Biochemist: The target is an ABM domain-containing protein from an Alphaproteobacteria bacterium, possibly just one domain of it, and the binder is a nanobody, numbered sequentially along its chain.

Target sequence: MKGVFAIIVKFTLKPGMADAFRPLILENAAASVRDEPTCRQFQVLNDEQSSEVIFLYEVYDDAAALEAHRETPHFKKFIETANEMIAEREIQRCTLMHS

Starting nanobody: QVQLVETGGGLVQAGGSLRLSCAASGRTFSLYTMAWFRQAPGTEREFVALINSGGRTEYADSVKGRFVISRDNDKNMAYLQMNSLKSEDTAIYYCGAQFYSNLSNGNSEKAYEYWGQGTQVTVSS

In silico complex, binder last:
Amino acid sequence: MKGVFAIIVKFTLKPGMADAFRPLILENAAASVRDEPTCRQFQVLNDEQSSEVIFLYEVYDDAAALEAHRETPHFKKFIETANEMIAEREIQRCTLMHS
Amino acid sequence: QVQLVETGGGLVQAGGSLRLSCAASGRTFSLYTMAWFRQAPGTEREFVALINSGGRTEYADSVKGRFVISRDNDKNMAYLQMNSLKSEDTAIYYCGAQFYSNLSNGNSEKAYEYWGQGTQVTVSS
């Protein structure tokens, strides 16, 4: 079975950074779906109990598409501006088995 | 897809030195935070050192003053110079990579999404 590629990301933001971080990640998400033919979904989720915990669910045609995403101007802009707001990051690489 | 390959491991006497190299494939190496972790049999993978995209370094207390991490963005390489080696430094050393520069959990393997296969360092007494 051909596996569509996905990642699950957890950001824990530095205290007080949620309002500043939100527009940055939302613009990166919107640009990814809009401008990358191989980005299928880019969901941004806020934890129900903490405004400073953000999850991403990103779906790509394959692992190479994720690498292409990381070369885009919108990703580089996100990294350059958001780095100082993020305290912790965890990432899980996945194969999408059912959609 | 980013691939990481470690080289430079081997057998060395206590007090000696080794230099590990991590070759990275991929077009965005200069954006990565590069790290070294190590694992002895029966233990968890332990943080050793990191160097972020801007050149800032962090070290585990156990290696501070003895190990030096560096990078060469033109060659897509990260290095770990290991001096004054002790038997406790015996482990498989792994190179890891991720895109974030200032994580408080940069010393956690959970922060890293790319890993090499590891290279064995054995320090004899």
């Amino acid at each position: 079975m051909k596996g569509v590629f996905a990642i699950i990301v957890k950001f824990t933001l530095k205290p007080g950074m949620a309002d500043a971080f939100r527009p940055l990640i939302l613009e990166n998400a919107a640009a990814s779906v809009r401008d990358e033919p191989t980005c299928r979904q880019f969901q941004v989720l806020n934890d129900e109990q903490s405004s400073e915990v953000i999850f991403l669910y990103e779906v790509y045609d394959d692992a190479a598409a994720l690498e292409a995403h990381r070369e885009t101007p919108h990703f580089k802009k996100f990294i350059e501006t958001a780095n100082e707001m993020i305290a912790e990051r965890e990432i899980q690489r996945c194969t999408l088995m059912h959609s | 897809q980013v691939q990481l390959v470690e080289t430079g491991g081997g057998l060395v006497q206590a007090g000696g030195s080794l230099r590990l190299s991590c070759a990275a494939s991929g077009r965005t190496f200069s954006l990565y935070t590069m790290a070294w972790f190590r694992q002895a049999p029966g233990t968890e993978r332990e943080f050793v050192a990191l160097i972020n995209s801007g050149g800032r370094t962090e070290y585990a207390d156990s290696v501070k003053g003895r190990f030096v991490i560096s990078r060469d963005n033109d060659k897509n390489m990260a290095y770990l110079q290991m001096n004054s080696l002790k038997s406790e430094d015996t482990a498989i050393y792994y190179c890891g990579a991720q895109f974030y520069s200032n994580l408080s959990n940069g010393n956690s393997e959970k922060a890293y999404e790319y890993w090499g296969q590891g290279t064995q360092v054995t320090v004899s007494s």

Where do they meet?

Structural biologist: The site on the target combines a helical surface, including E67, R70, F75, I79 and N83, with a strand running from A87 to R93. The nanobody approaches mainly through its CDR3 loop. All the structures and outcomes here are computed predictions about the interface, not measurements.

Biochemist: What does S104→A do in CDR3?

Structural biologist: The predicted effect is neutral, so the starting design remains the parent sequence, the one each variant is made from and compared with. Alanine loses the hydroxyl's hydrogen bond to the backbone of target A87, but the bond between their backbones survives. The hydroxyl appears dispensable.

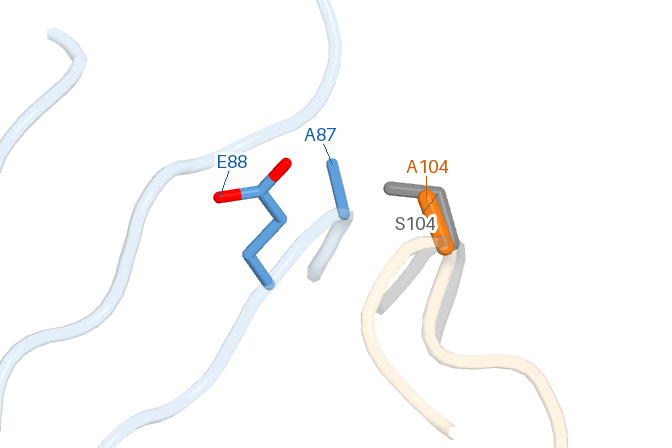
S104→A beside target A87 and E88, with the old side chain gray, the new one orange and target residues blue. Throughout, dashed lines are the polar contacts of just the one model drawn; the text follows the consensus of the predictions, so the two can differ.

Biochemist: And adding a hydroxyl in the same loop, with A111→S?

Structural biologist: It ranks about the same and is not kept. Alanine only grazes target R89, whereas serine makes a backbone hydrogen bond to it. Elsewhere, binder F99 gains contact with target I79 while binder L31 leaves target K76, so the changes may cancel.

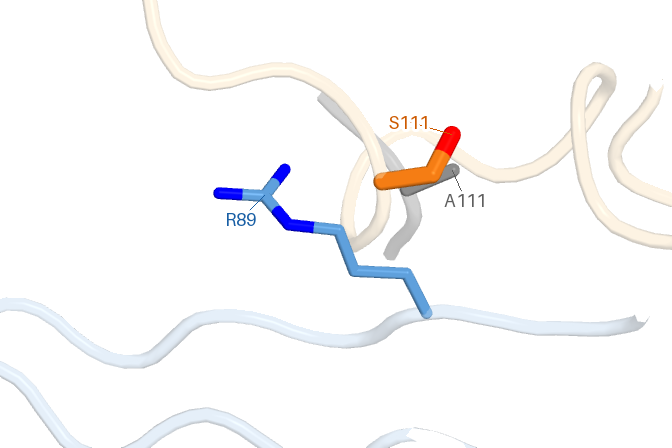
A111→S next to target R89.

Biochemist: What about L103→Y, also in CDR3?

Structural biologist: The modelled interface improves, and this becomes the parent sequence. Leucine lies against target I86, E88 and R89. Tyrosine gives up E88 but reaches N83, resting against it and forming a hydrogen bond. A ring with a polar tip plausibly suits this partly greasy, partly polar patch. Other contacts shift too: binder Y32, F99 and Y114 gain hydrogen bonds to target E67, R89 and R93, respectively, while binder Y100 loses target F11 and I86.

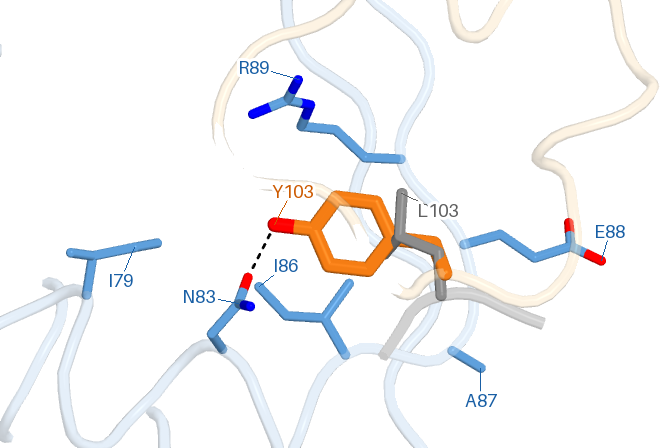
L103→Y among target I79, N83 and I86 to R89.

Biochemist: How does Y103→I compare?

Structural biologist: It ranks worse, so tyrosine stays. The variant cannot be placed reliably on the target, leaving its contacts unknown. Isoleucine is shorter and has no hydroxyl, so it presumably cannot reproduce the bond to target N83.

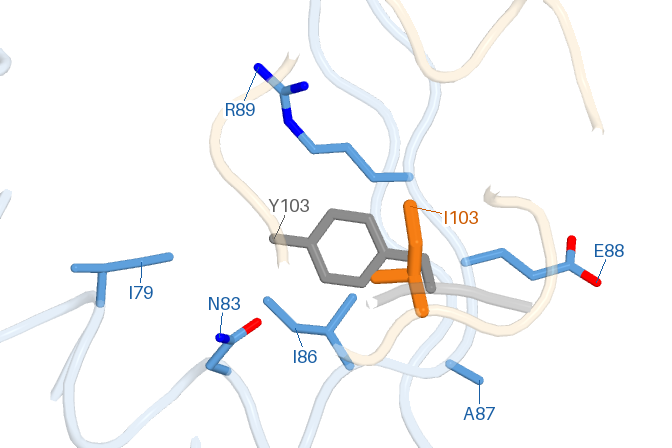
Y103→I with target I79, N83 and I86 to R89.

Biochemist: What happens next door with S104→E and N105→S together?

Structural biologist: A large predicted loss, and both are dropped. In the parent sequence, these residues hydrogen-bond to the target strand's backbone at A87 and R89, and binder N105 leans on target E88. The variant's placement is uncertain. Glutamate might be repelled by E88, or serine might be too short to reach the strand, but the pair cannot be separated.

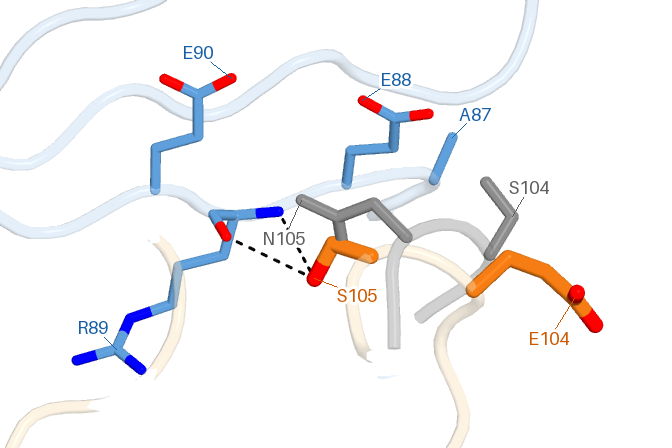
S104→E and N105→S alongside target A87, E88, R89 and E90.

Biochemist: And F99→Q with Y100→L, earlier in CDR3?

Structural biologist: That variant is expected to be a much weaker binder and is set aside. Binder F99 normally rests against target R70 and F75, with a backbone hydrogen bond to R89, while binder Y100 covers target I79 and N83. No dependable arrangement emerges without the rings, which suggests that aromatic packing against the helical surface matters.

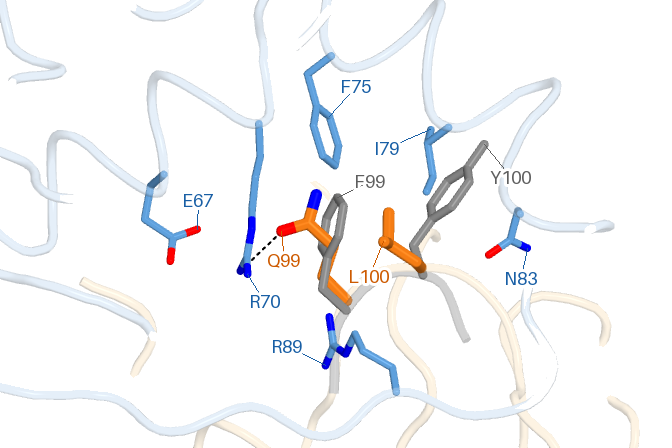
F99→Q and Y100→L with target E67, R70, F75, I79, N83 and R89.

Biochemist: What does F99→T do alone?

Structural biologist: The modelled interface deteriorates sharply, so phenylalanine is retained. The new contacts cannot be trusted, but this mutation isolates the position. A small, branched threonine probably cannot fill the space the ring occupies against target F75 and R70.

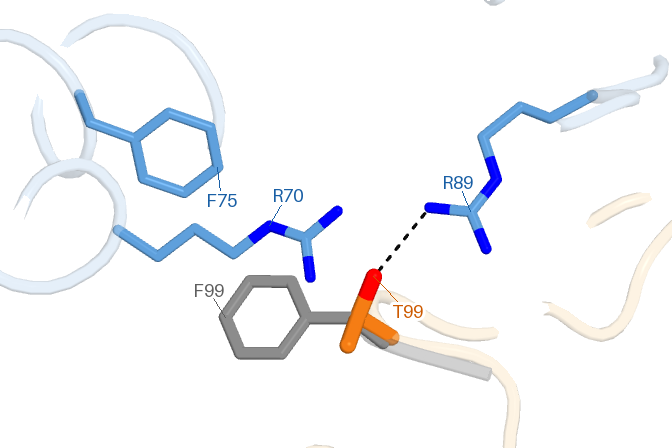
F99→T near target R70, F75 and R89.

Biochemist: And a longer side chain, F99→R?

Structural biologist: It ranks far worse and is discarded, again without a well-defined complex. Length evidently does not replace the ring. Arginine would also bring positive charge close to target R70 and R89.

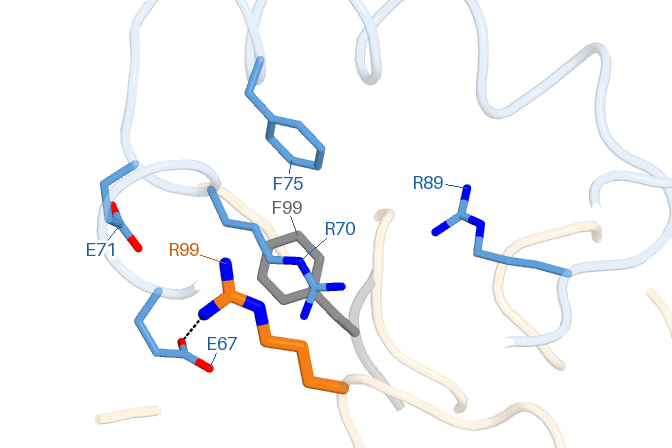
F99→R with target E67, R70, E71, F75 and R89.

Biochemist: What about the opposite charge, F99→E, together with K110→Y?

Structural biologist: The predicted effect is strongly negative, and neither is kept. Binder K110, also in CDR3, ordinarily lies along target E90 and pairs its backbone with I91. The variant has no reliable placement, and losing lysine beside an acidic residue may contribute. Still, every polar or charged replacement of F99 fares badly, consistent with a need for hydrophobic bulk.

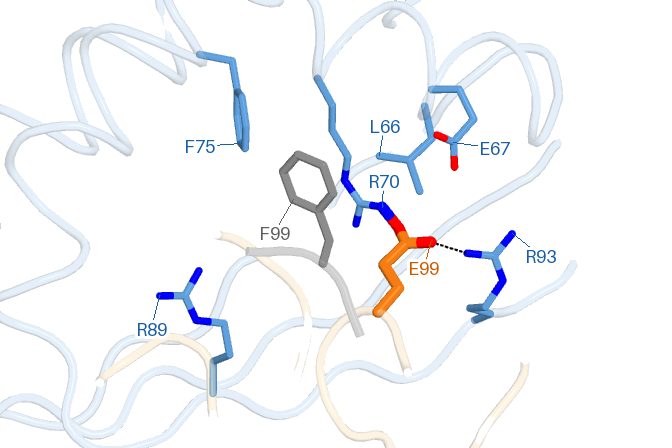
F99→E amid target L66, E67, R70, F75, R89 and R93.

Biochemist: How do R27→M in CDR1 and Q98→S in CDR3 fare?

Structural biologist: They give a predicted gain, and both enter the parent sequence. Binder Q98 only brushes target R89, whereas the smaller serine hydrogen-bonds to it. Meanwhile, binder R27 had a salt bridge to target E71, and methionine makes no lasting contact. The new bond may outweigh a peripheral salt bridge, though neither mutation can be credited alone.

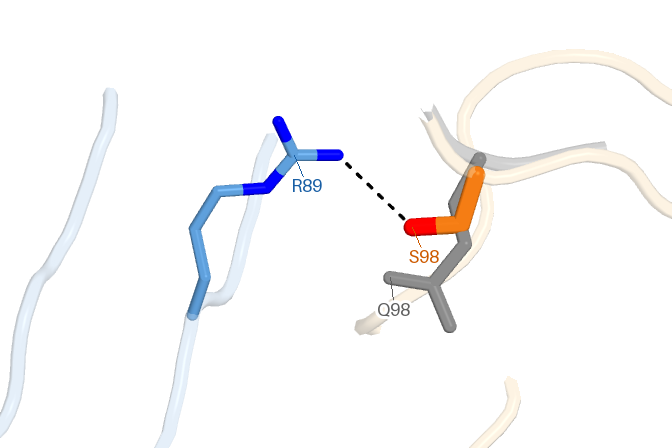
Q98→S beside target R89.

Biochemist: What follows from S104→N with E113→T?

Structural biologist: The variant ranks far worse, leaving the parent sequence unchanged. Binder E113, late in CDR3, forms salt bridges with target R70 and R89 and sits against I91. Threonine cannot supply that charge, and asparagine may crowd the bonds to target A87. Either could explain the loss, but the variant's geometry is too uncertain to tell.

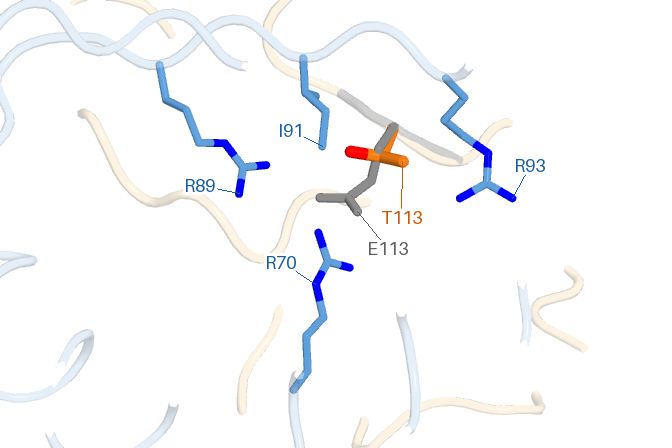
E113→T with target R70, R89, I91 and R93, the variant overlaid on the earlier design's pose.

Biochemist: And N102→I combined with A111→S, both in CDR3?

Structural biologist: A large predicted loss, so neither carries forward. Binder N102 has a glancing contact with target N83 that isoleucine lacks, while binder position 111 skims target R89 and I91 either way. These contacts do not explain so big an effect. A111→S was neutral alone, which casts suspicion on isoleucine, although that was in an earlier parent sequence.

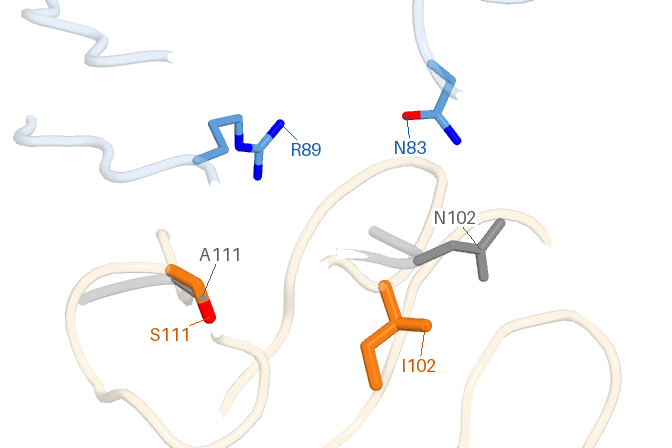
N102→I and A111→S with target N83 and R89.

Biochemist: What about S98→T and Y100→F?

Structural biologist: The modelled interface is about as good as before, and the parent sequence stands. Threonine keeps the hydrogen bond to target R89. Phenylalanine still covers target I79 and lies against N83, where tyrosine made a backbone hydrogen bond. Binder E113 loses its salt bridge to target R89. The ring at position 100 seems to matter more than its hydroxyl.

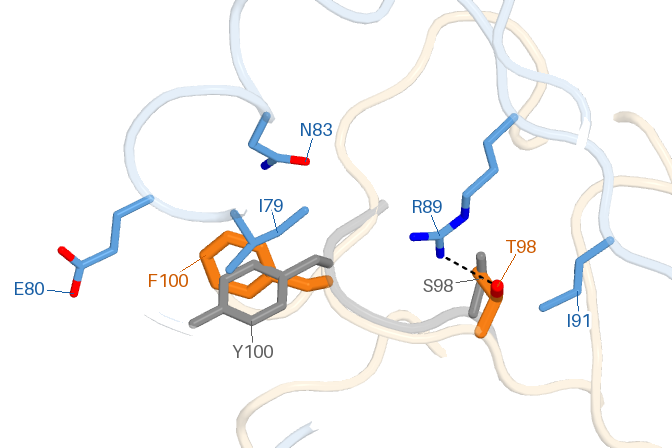
S98→T and Y100→F with target I79, E80, N83, R89 and I91.

Biochemist: How does Y32→R in CDR1 do alongside A111→Q?

Structural biologist: The predicted effect is markedly negative, and both are left behind. In the parent sequence, Y32 lightly touches target E67 and R70, and A111 just reaches target R89 and I91. The variant settles into no trustworthy position. Arginine might be repelled by target R70, or glutamine might not fit where alanine does.

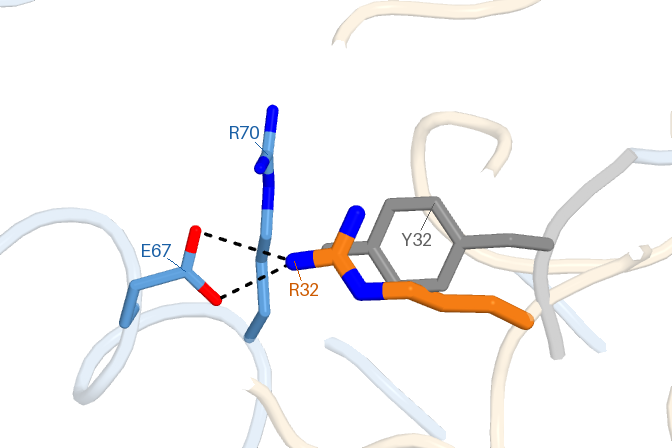
Y32→R near target E67 and R70.

Biochemist: And S53→Y in CDR2 with S108→N in CDR3?

Structural biologist: This variant is expected to be a much stronger binder and becomes the parent sequence. Neither serine has a persistent target contact. The new tyrosine grazes target N83, the asparagine grazes target E90, and binder Y100 now nestles against N83. Such light contacts hardly account for the size of the gain. The pair might support the conformation of CDR3, but that is conjecture.

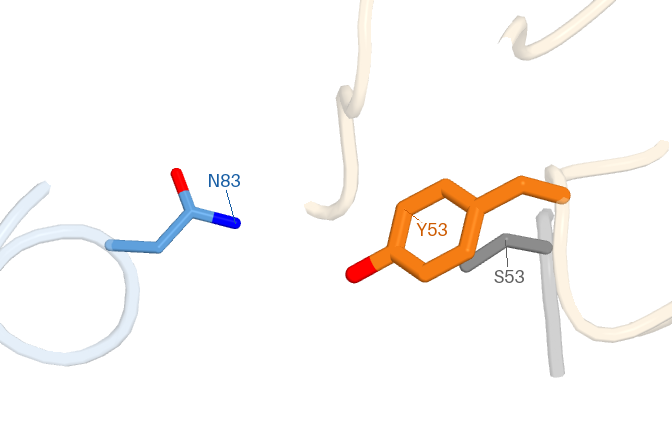
S53→Y beside target N83.

Biochemist: What happens with G54→D in CDR2 and Y103→L?

Structural biologist: The modelled interface deteriorates greatly, and neither is adopted. Leucine contacts target E88 and R89 but loses tyrosine's hold on N83 and I86, and binder Y100 loses its backbone hydrogen bond to N83. That fits the earlier preference for tyrosine. Binder position 54 makes no consistent target contact either way, though replacing a flexible glycine could carry its own cost.

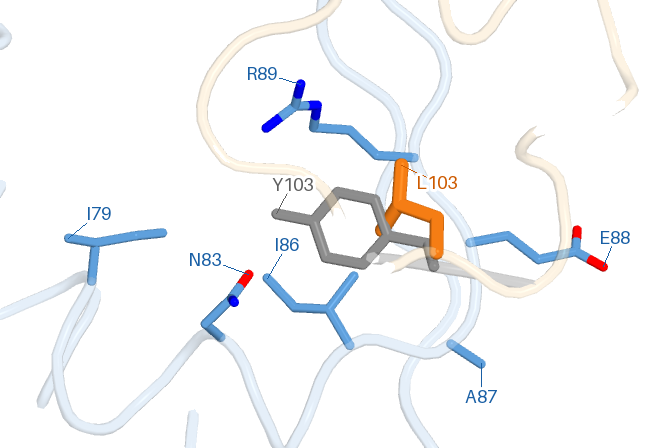
Y103→L among target I79, N83 and I86 to R89.

Biochemist: What does S104→W do?

Structural biologist: It ranks far worse, so serine remains. Tryptophan keeps the backbone pairing with target A87 and adds contact with K14 and A87, while losing the hydroxyl's bond. Alanine lost that bond without penalty, so bulk is the likelier problem, although the contacts alone do not show why.

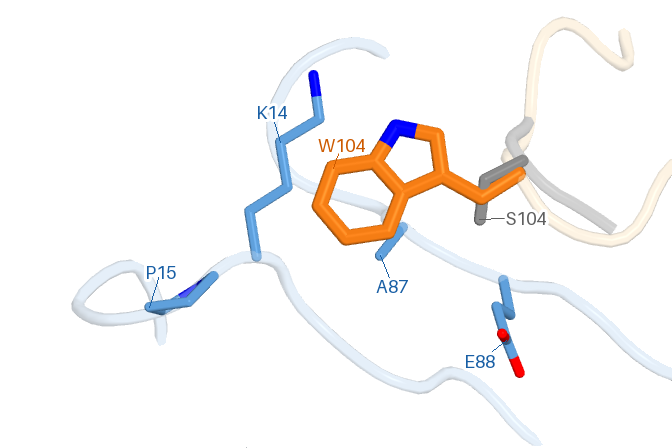
S104→W with target K14, P15, A87 and E88.

Biochemist: Which design comes out best overall?

Structural biologist: The one carrying R27→M, S53→Y, Q98→S, L103→Y and S108→N. It ranks far better than the start, and its interface is predicted with confidence.

Final nanobody: QVQLVETGGGLVQAGGSLRLSCAASGMTFSLYTMAWFRQAPGTEREFVALINYGGRTEYADSVKGRFVISRDNDKNMAYLQMNSLKSEDTAIYYCGASFYSNYSNGNNEKAYEYWGQGTQVTVSS

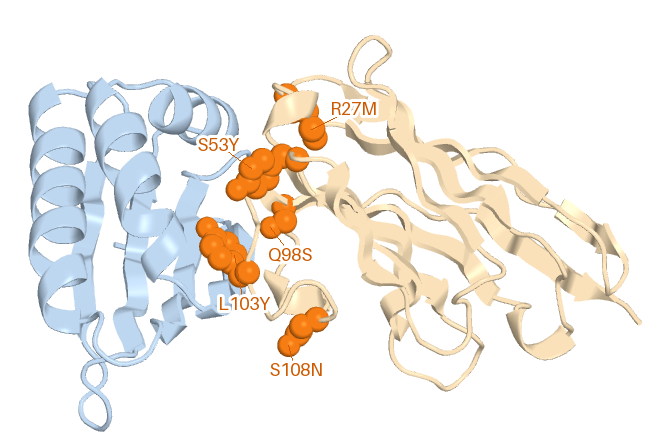
The whole final complex, with the target pale blue, the binder pale orange and side chains that differ from the start as orange spheres.

Biochemist: So what does this target want from a binder?

Structural biologist: The predictions favor a CDR3 that presents aromatic rings: F99 against target R70 and F75, tyrosine or phenylalanine at 100 against target I79 and N83, and Y103 spanning target N83, I86 and R89. Binder S104, N105 and K110 follow the target strand through hydrogen bonds to its backbone, with a small side chain preferred at 104.

Around that core, they favor a small hydroxyl-bearing residue at 98 for target R89 and an acidic E113 facing target R70 and R89, though both preferences come from paired mutations. Binder Y32 and Y114 add hydrogen bonds around target E67, and binder Y53 and N108 are favored as a pair. The changes to avoid are polar or charged residues at 99, aliphatic ones at 103 and bulk at 104. Even lightly contacting positions deserve care, since mutations there accompany both large predicted gains and large predicted losses.